Engineer: What surface does this nanobody cover on its target, an APCDD1 domain-containing protein from Microbulbifer?

The target sequence is MYKLTAIAVAGLLATSVTQARSLSSELVGQWQSQCKKASGRYLQVISHFSEAGDYKAKSAFYTDAGCKAPMGMEIVSTGKYRLGSLLTTPGGDQAQEIDLEVRELHSGGMTLPGVGEQVYQIIAIIDGRLVFGDAPGLPAVTGGQRPTKLNKNFYSNKQ

The starting binder is DVQLVESGGGLVQAGGSLRLSCAASGFTGYEPGMYWGRQAPGKGREWVSGISKSGSTTAYASSVKGRFTISRDNAKNTLYLQMNNLKPEDTALYYCAKVVFDYGVLPYWGQGTQVTVSS

Analyst: It covers a largely hydrophobic face of beta strands and the loops beside it. The structures are computed, and every outcome is a prediction from their interfaces rather than a measurement. Each variant is ranked against the current lead, initially the starting binder. Numbering is sequential along each chain.

Engineer: The first step changes the binder's glycine 50 to valine, in CDR2, where it grazes target Met110 and Pro113. Does that make the binder stickier?

Analyst: No, it is predicted to be far less sticky. The variant has no reliable placement on the target, so I can only infer that a side chain crowds that target loop.

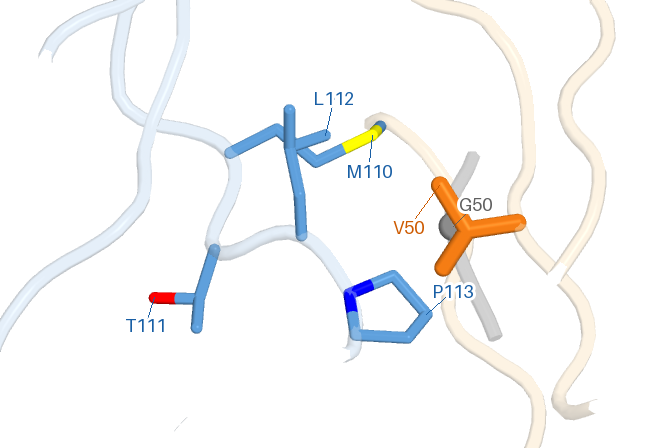
Glycine 50 to valine, with the old residue in gray, the new in orange, and target Met110 to Pro113 in blue. Each close-up shows one of several predicted models, with close polar atoms joined by dashes; the text follows the consensus of the predictions, so the two can differ.

Engineer: Give me a call on tyrosine 35 to asparagine, in CDR1. The tyrosine rests against target Leu112 and Pro113 and hydrogen-bonds to the Pro113 backbone.

Analyst: Cut; predicted binding worsens sharply, and no convincing complex forms. Asparagine is probably too short to supply either the ring's packing or its hydrogen bond.

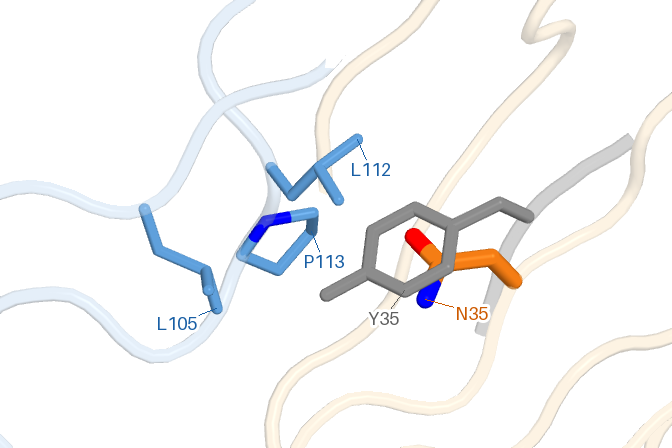
Tyrosine 35 to asparagine, beside target Leu105, Leu112 and Pro113.

Engineer: In CDR3, Val105 contacts target Ser77, and its backbone hydrogen-bonds to target Ser59. Does valine 105 to threonine weaken or strengthen the association?

Analyst: Neither, as modelled. Threonine keeps the backbone bond, hydrogen-bonds to Ser77 and meets target Ile75 and Leu105, while binder Asp102 loses target Pro136. The new bond may only repay the cost of taking a hydroxyl out of water.

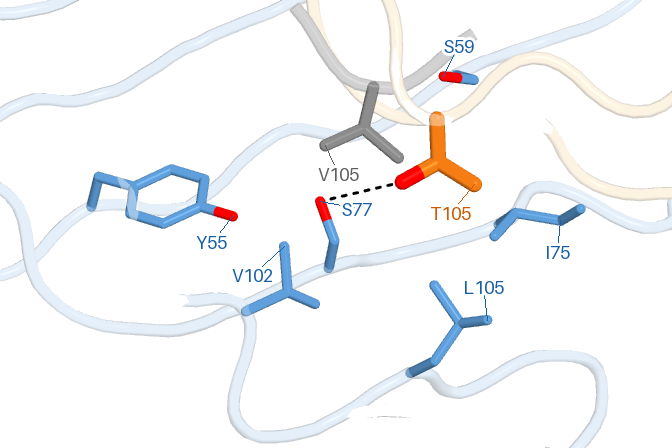
Valine 105 to threonine, among target Ser59, Ile75, Ser77 and Leu105.

Engineer: Should aspartate 102 to leucine be avoided? That CDR3 aspartate lies against target Pro136.

Analyst: Not necessarily; it is predicted to be neutral. Leucine only skims target Gln121 and Gly133, and binder Tyr30 loses target Pro139. The added hydrophobic surface seems to find little to cover.

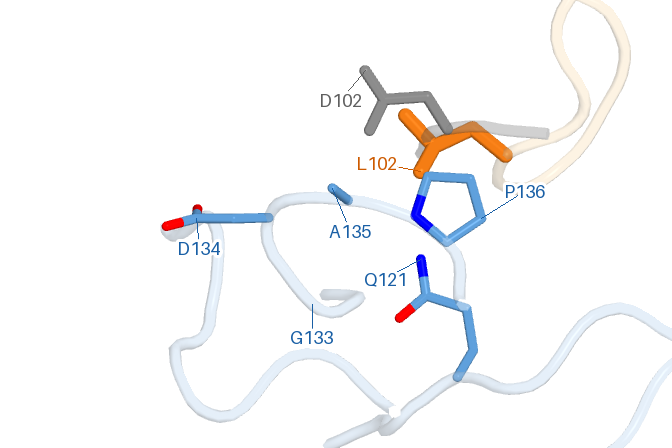
Aspartate 102 to leucine, near target Gln121, Gly133 and Pro136.

Engineer: Back at the CDR2 glycine by target Met110 and Pro113, does glycine 50 to leucine favour binding or disfavour it?

Analyst: It strongly disfavours predicted binding, again leaving the binder's placement uncertain. Leucine branches farther from the backbone than valine, so the trouble is probably bulk itself.

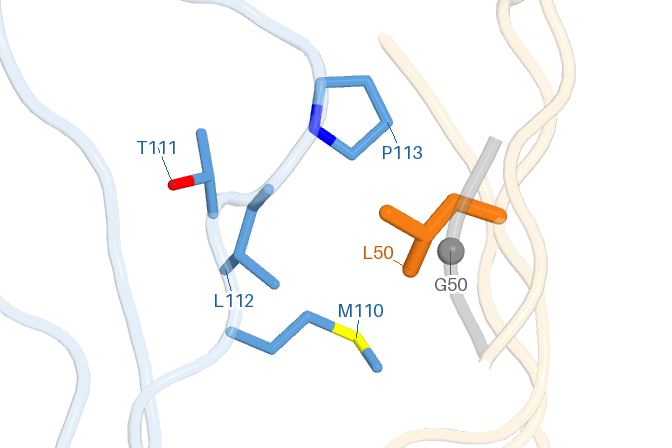
Glycine 50 to leucine, beside target Met110 to Pro113.

Engineer: Pro107 in CDR3 sits against target Ser59, Phe61 and Ile75. Does proline 107 to glutamate make the binder stickier?

Analyst: No, less sticky in the prediction. Glutamate finds no consistent partner, and its charge likely suits this mostly nonpolar patch poorly.

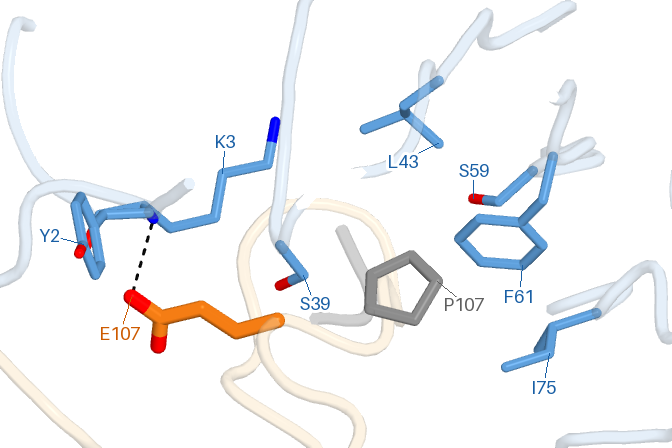
Proline 107 to glutamate, with target Ser59, Phe61 and Ile75.

Engineer: Keep, cut or indifferent on tyrosine 35 to methionine, replacing the ring against target Leu112 and Pro113?

Analyst: Cut; computed binding worsens, though less than with asparagine. Methionine holds Leu112 but loses both the packing and the hydrogen bond at Pro113, which binder Ala59 also leaves. A long nonpolar chain apparently does only part of tyrosine's job.

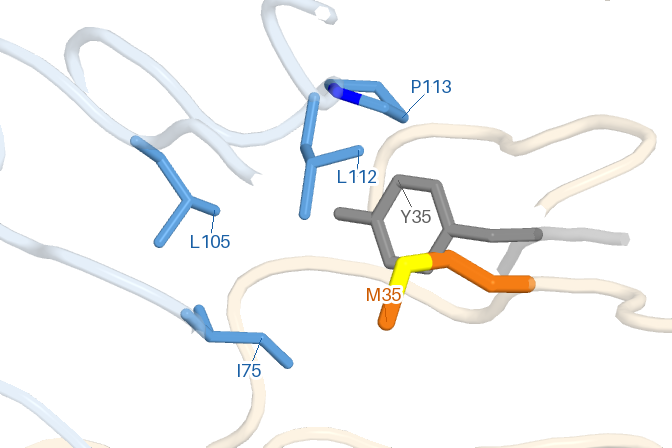
Tyrosine 35 to methionine, with target Ile75, Leu105, Leu112 and Pro113.

Engineer: Gly104 in CDR3 has no lasting contact with the target. Does glycine 104 to phenylalanine weaken or strengthen the association?

Analyst: It is expected to do neither. The ring reaches target Val45, Ser47, Phe49, Ala57, Leu100 and Phe132, while binder Tyr30 and Trp109 lose target Pro139 and Arg41, respectively. The contacts don't readily explain why so much new packing brings no gain.

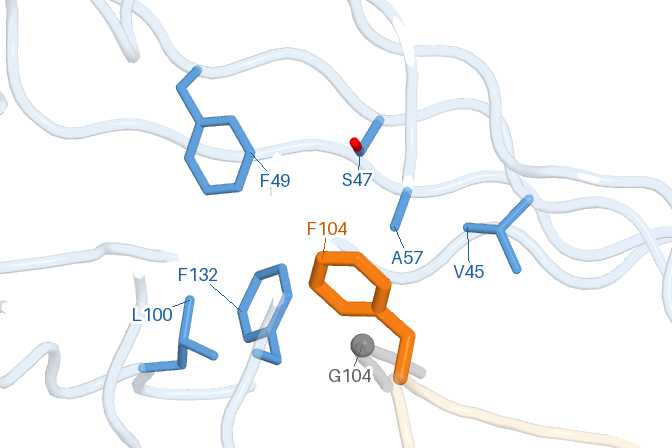
Glycine 104 to phenylalanine, among target Val45, Phe49, Leu100 and Phe132.

Engineer: Should threonine 57 to arginine be avoided? This CDR2 threonine leans on target Pro113.

Analyst: Not necessarily; modelled binding is about the same. Arginine only brushes Pro113, which suggests that close packing from this position matters little.

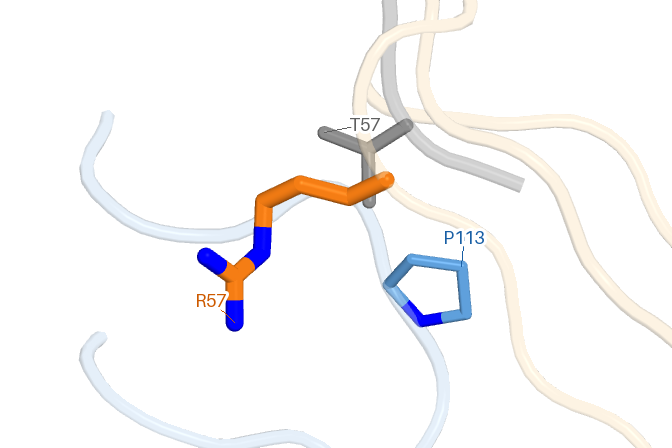
Threonine 57 to arginine, beside target Pro113.

Engineer: This step pairs serine 52 to arginine with alanine 59 to tyrosine, both in CDR2. The serine grazes target Pro113 and Gly114, and the alanine rests on Pro113. Does the pair favour binding?

Analyst: It heavily disfavours it in the prediction. Both new residues contact Pro113, and Arg52 forms a salt bridge with target Glu117, but binder Pro32, Thr57 and Asp102 lose their packing. The added bulk may shift the binder, though neither change can be blamed alone. The starting binder remains the current lead.

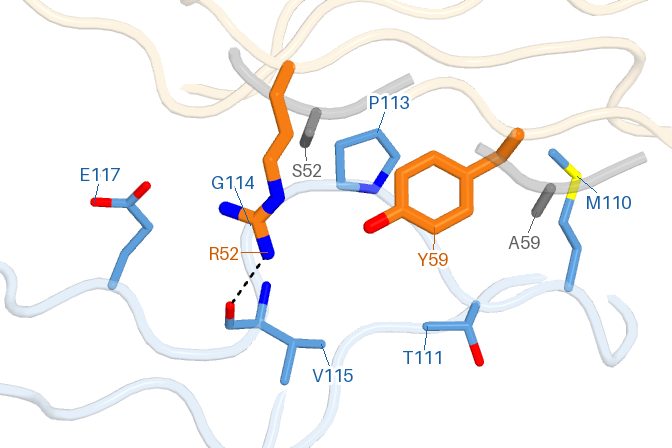
Serine 52 to arginine and alanine 59 to tyrosine, with target Pro113, Gly114 and Glu117.

Engineer: Pro32 in CDR1 touches target Gly114. Does proline 32 to leucine make the binder stickier?

Analyst: Yes, it is predicted to be stickier, and it becomes the current lead. Leucine reaches target Val102 and Glu117. Binder Tyr30 trades target Pro139 for Val119, and binder Phe101 gains target Leu100. A longer nonpolar side chain plausibly bridges the gap to the strands.

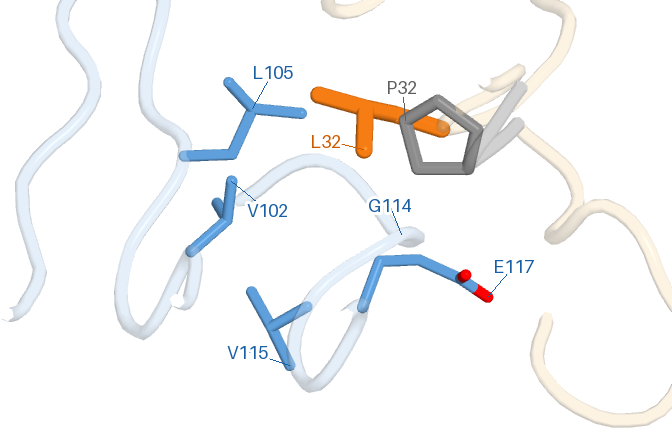
Proline 32 to leucine, near target Val102, Gly114 and Glu117.

Engineer: Give me a call on proline 107 to alanine, at the CDR3 contact with target Ser59, Phe61 and Ile75.

Analyst: Keep; computed binding improves, so Ala107 joins Leu32 in the current lead. Alanine retains only Phe61, but binder Leu32 gains target Gly114 and binder Trp109 gains target Met71. Removing proline's constraint may let the loop settle, without the length and charge that glutamate brings.

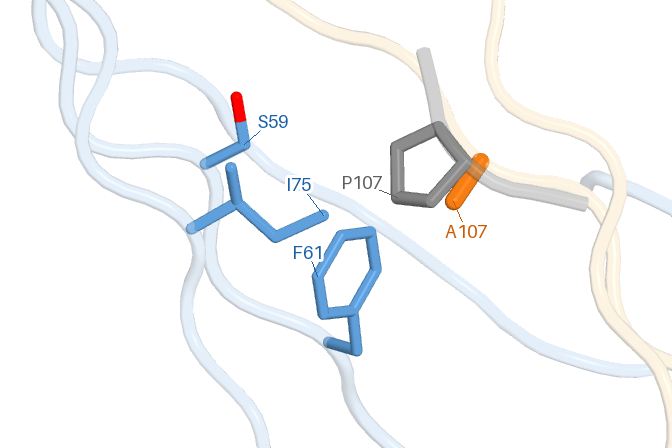
Proline 107 to alanine, facing target Ser59, Phe61 and Ile75.

Engineer: Binder Leu32 now meets target Val102, Leu105, Gly114 and Glu117. Does leucine 32 to phenylalanine weaken or strengthen the association?

Analyst: It strengthens the modelled association and is carried forward. The ring keeps those partners except Glu117. Binder Val99 gains target Ile75, and binder Phe101 exchanges target Tyr55 and Val102 for Phe132. A broad ring probably fills this hydrophobic spot better than leucine or proline.

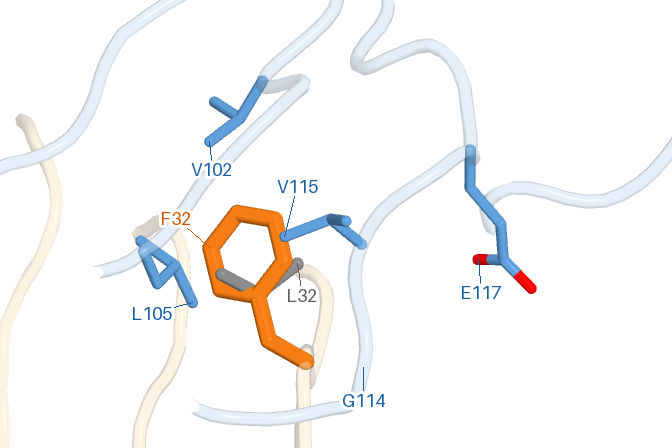
Leucine 32 to phenylalanine, with target Val102, Leu105 and Gly114.

Engineer: Should glycine 29 to proline together with tyrosine 103 to glycine be avoided? The CDR1 glycine skims target Pro136, Gly137 and Leu138, and the CDR3 tyrosine lies against target Phe154.

Analyst: No, the pair boosts predicted binding, and both enter the current lead. Pro29 lightly touches target Ala135 and Gly137, and Gly103 grazes target Phe132 and Phe154. Binder Leu106 gains target Lys36 and Phe154. Proline may steady CDR1, or glycine may make room for Leu106, but their effects can't be separated.

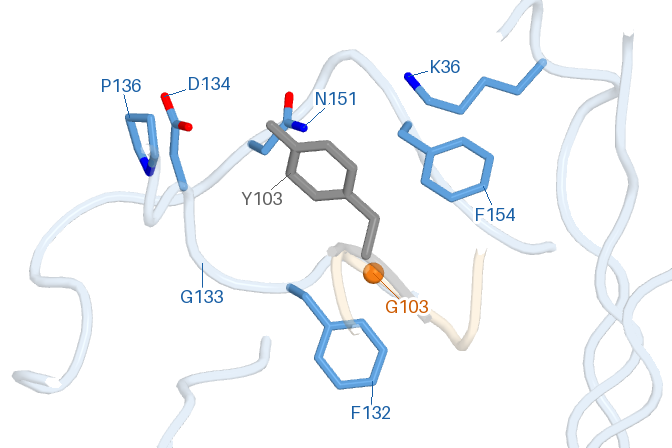
Tyrosine 103 to glycine, near target Lys36, Phe132 and Phe154.

Engineer: Tyr30 in CDR1 contacts target Val119 and Gly143. Does tyrosine 30 to phenylalanine favour binding or disfavour it?

Analyst: Neither, it seems from the prediction, so tyrosine stays. Phenylalanine lies along target Glu117, Gln118 and Val119, suggesting that the ring serves about as well without its hydroxyl.

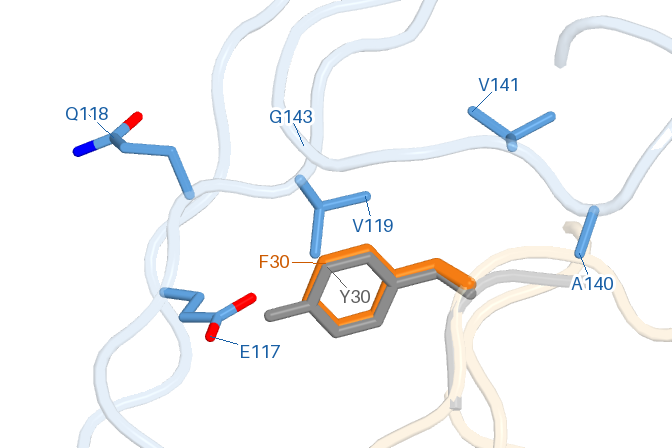
Tyrosine 30 to phenylalanine, beside target Glu117, Gln118, Val119 and Gly143.

Engineer: In the current lead, Gly104 just brushes target Tyr55. Does glycine 104 to aspartate make the binder stickier?

Analyst: No, it is expected to be far less sticky. Aspartate presses against target Val45 and Phe132, while binder Phe101 loses target Gln121 and Phe132, and binder Leu106 loses target Lys36. Phenylalanine is tolerated here in the starting binder, so buried charge is a likelier cause than size.

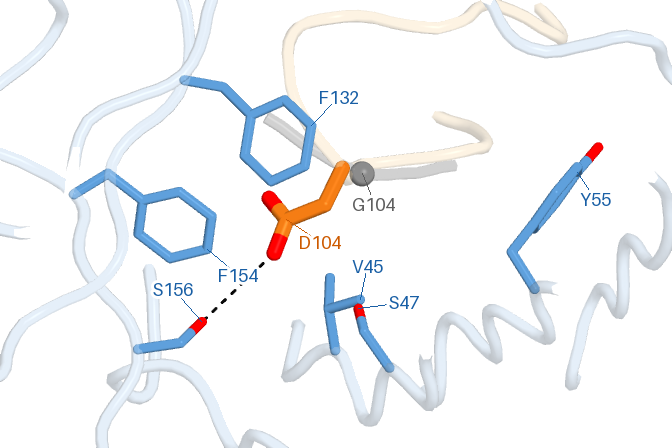
Glycine 104 to aspartate, among target Val45, Tyr55 and Phe132.

Engineer: What is your call on threonine 28 to glycine? This CDR1 threonine has only glancing contact with target Gly137 and Leu138.

Analyst: Indifferent; computed binding is flat, and threonine stays. Glycine skims target Leu138, Pro139 and Ala140, and binder Tyr30 gains a hydrogen bond to the backbone of target Tyr120. The threonine side chain probably contributes little at this edge.

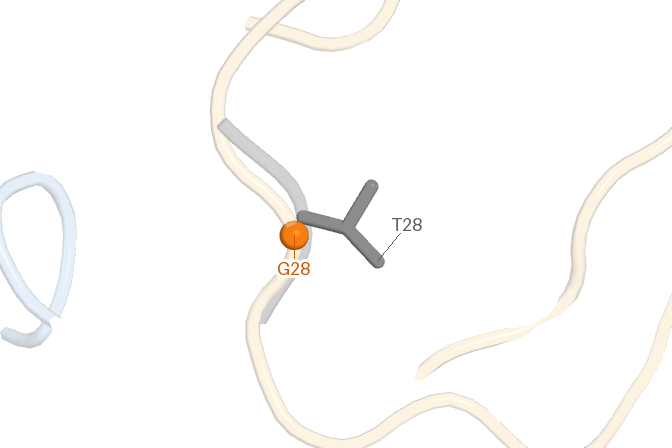
Threonine 28 to glycine, with no target residue close enough to draw.

Engineer: Take glycine 50 to leucine with phenylalanine 101 to asparagine. The glycine grazes target Pro113, and the CDR3 ring nestles among target Leu100, Val119, Gln121 and Phe132. Does this weaken or strengthen the association?

Analyst: It greatly weakens the predicted association, leaving no trustworthy bound arrangement. Asparagine would be expected to give up hydrophobic packing, but Leu50 alone is very damaging in the starting binder, so the cost of losing Phe101 is unknown.

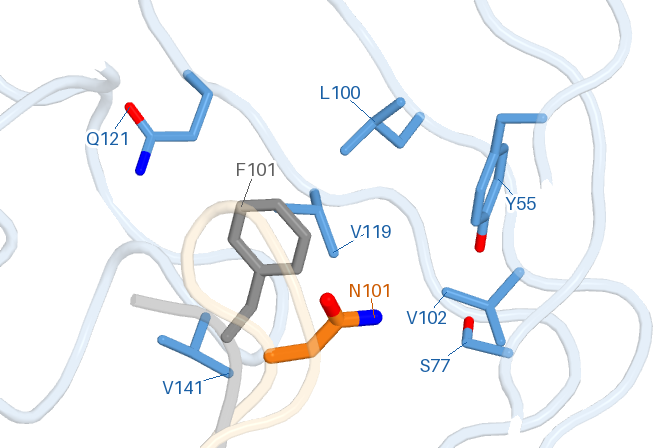
Phenylalanine 101 to asparagine, with target Leu100, Val102, Val119 and Gln121.

Engineer: Which variant ranks highest overall?

Analyst: The one combining glycine 29 to proline, proline 32 to phenylalanine, tyrosine 103 to glycine and proline 107 to alanine. Its predicted binding is far better than the starting binder's, and its interface is modelled with confidence.

Its sequence is DVQLVESGGGLVQAGGSLRLSCAASGFTPYEFGMYWGRQAPGKGREWVSGISKSGSTTAYASSVKGRFTISRDNAKNTLYLQMNNLKPEDTALYYCAKVVFDGGVLAYWGQGTQVTVSS

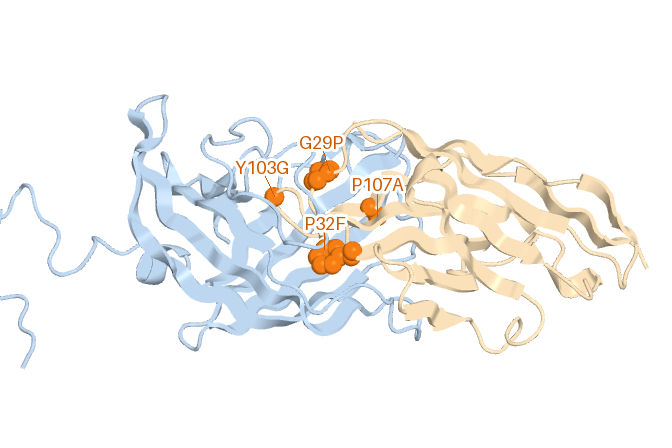
The whole final complex, with the target pale blue, the binder pale orange, and side chains that differ from the start as orange spheres.

Engineer: So what does this target want from a binder?

Analyst: The predictions favour nonpolar packing on its strands and a close fit around its Met110 to Gly114 loop. On the binder, that means a large hydrophobic residue at 32, with phenylalanine the best tried, and tyrosine at 35 for both packing and a hydrogen bond. They also favour glycine at 50, a small alanine at 107, and Pro29 with Gly103 as a pair.

Binder Phe101 and Leu106 cover more of the strands, while framework Arg45, Trp47 and Trp109 gather around target Met73, though no step tests these individually. The single changes at binder positions 28, 30, 57, 102 and 105 make little predicted difference.

The predictions argue against bulk at 50, replacing the tyrosine at 35, acidic side chains at 104 or 107, and Arg52 combined with Tyr59. An added contact, even a salt bridge, is best judged alongside what the rest of the interface loses.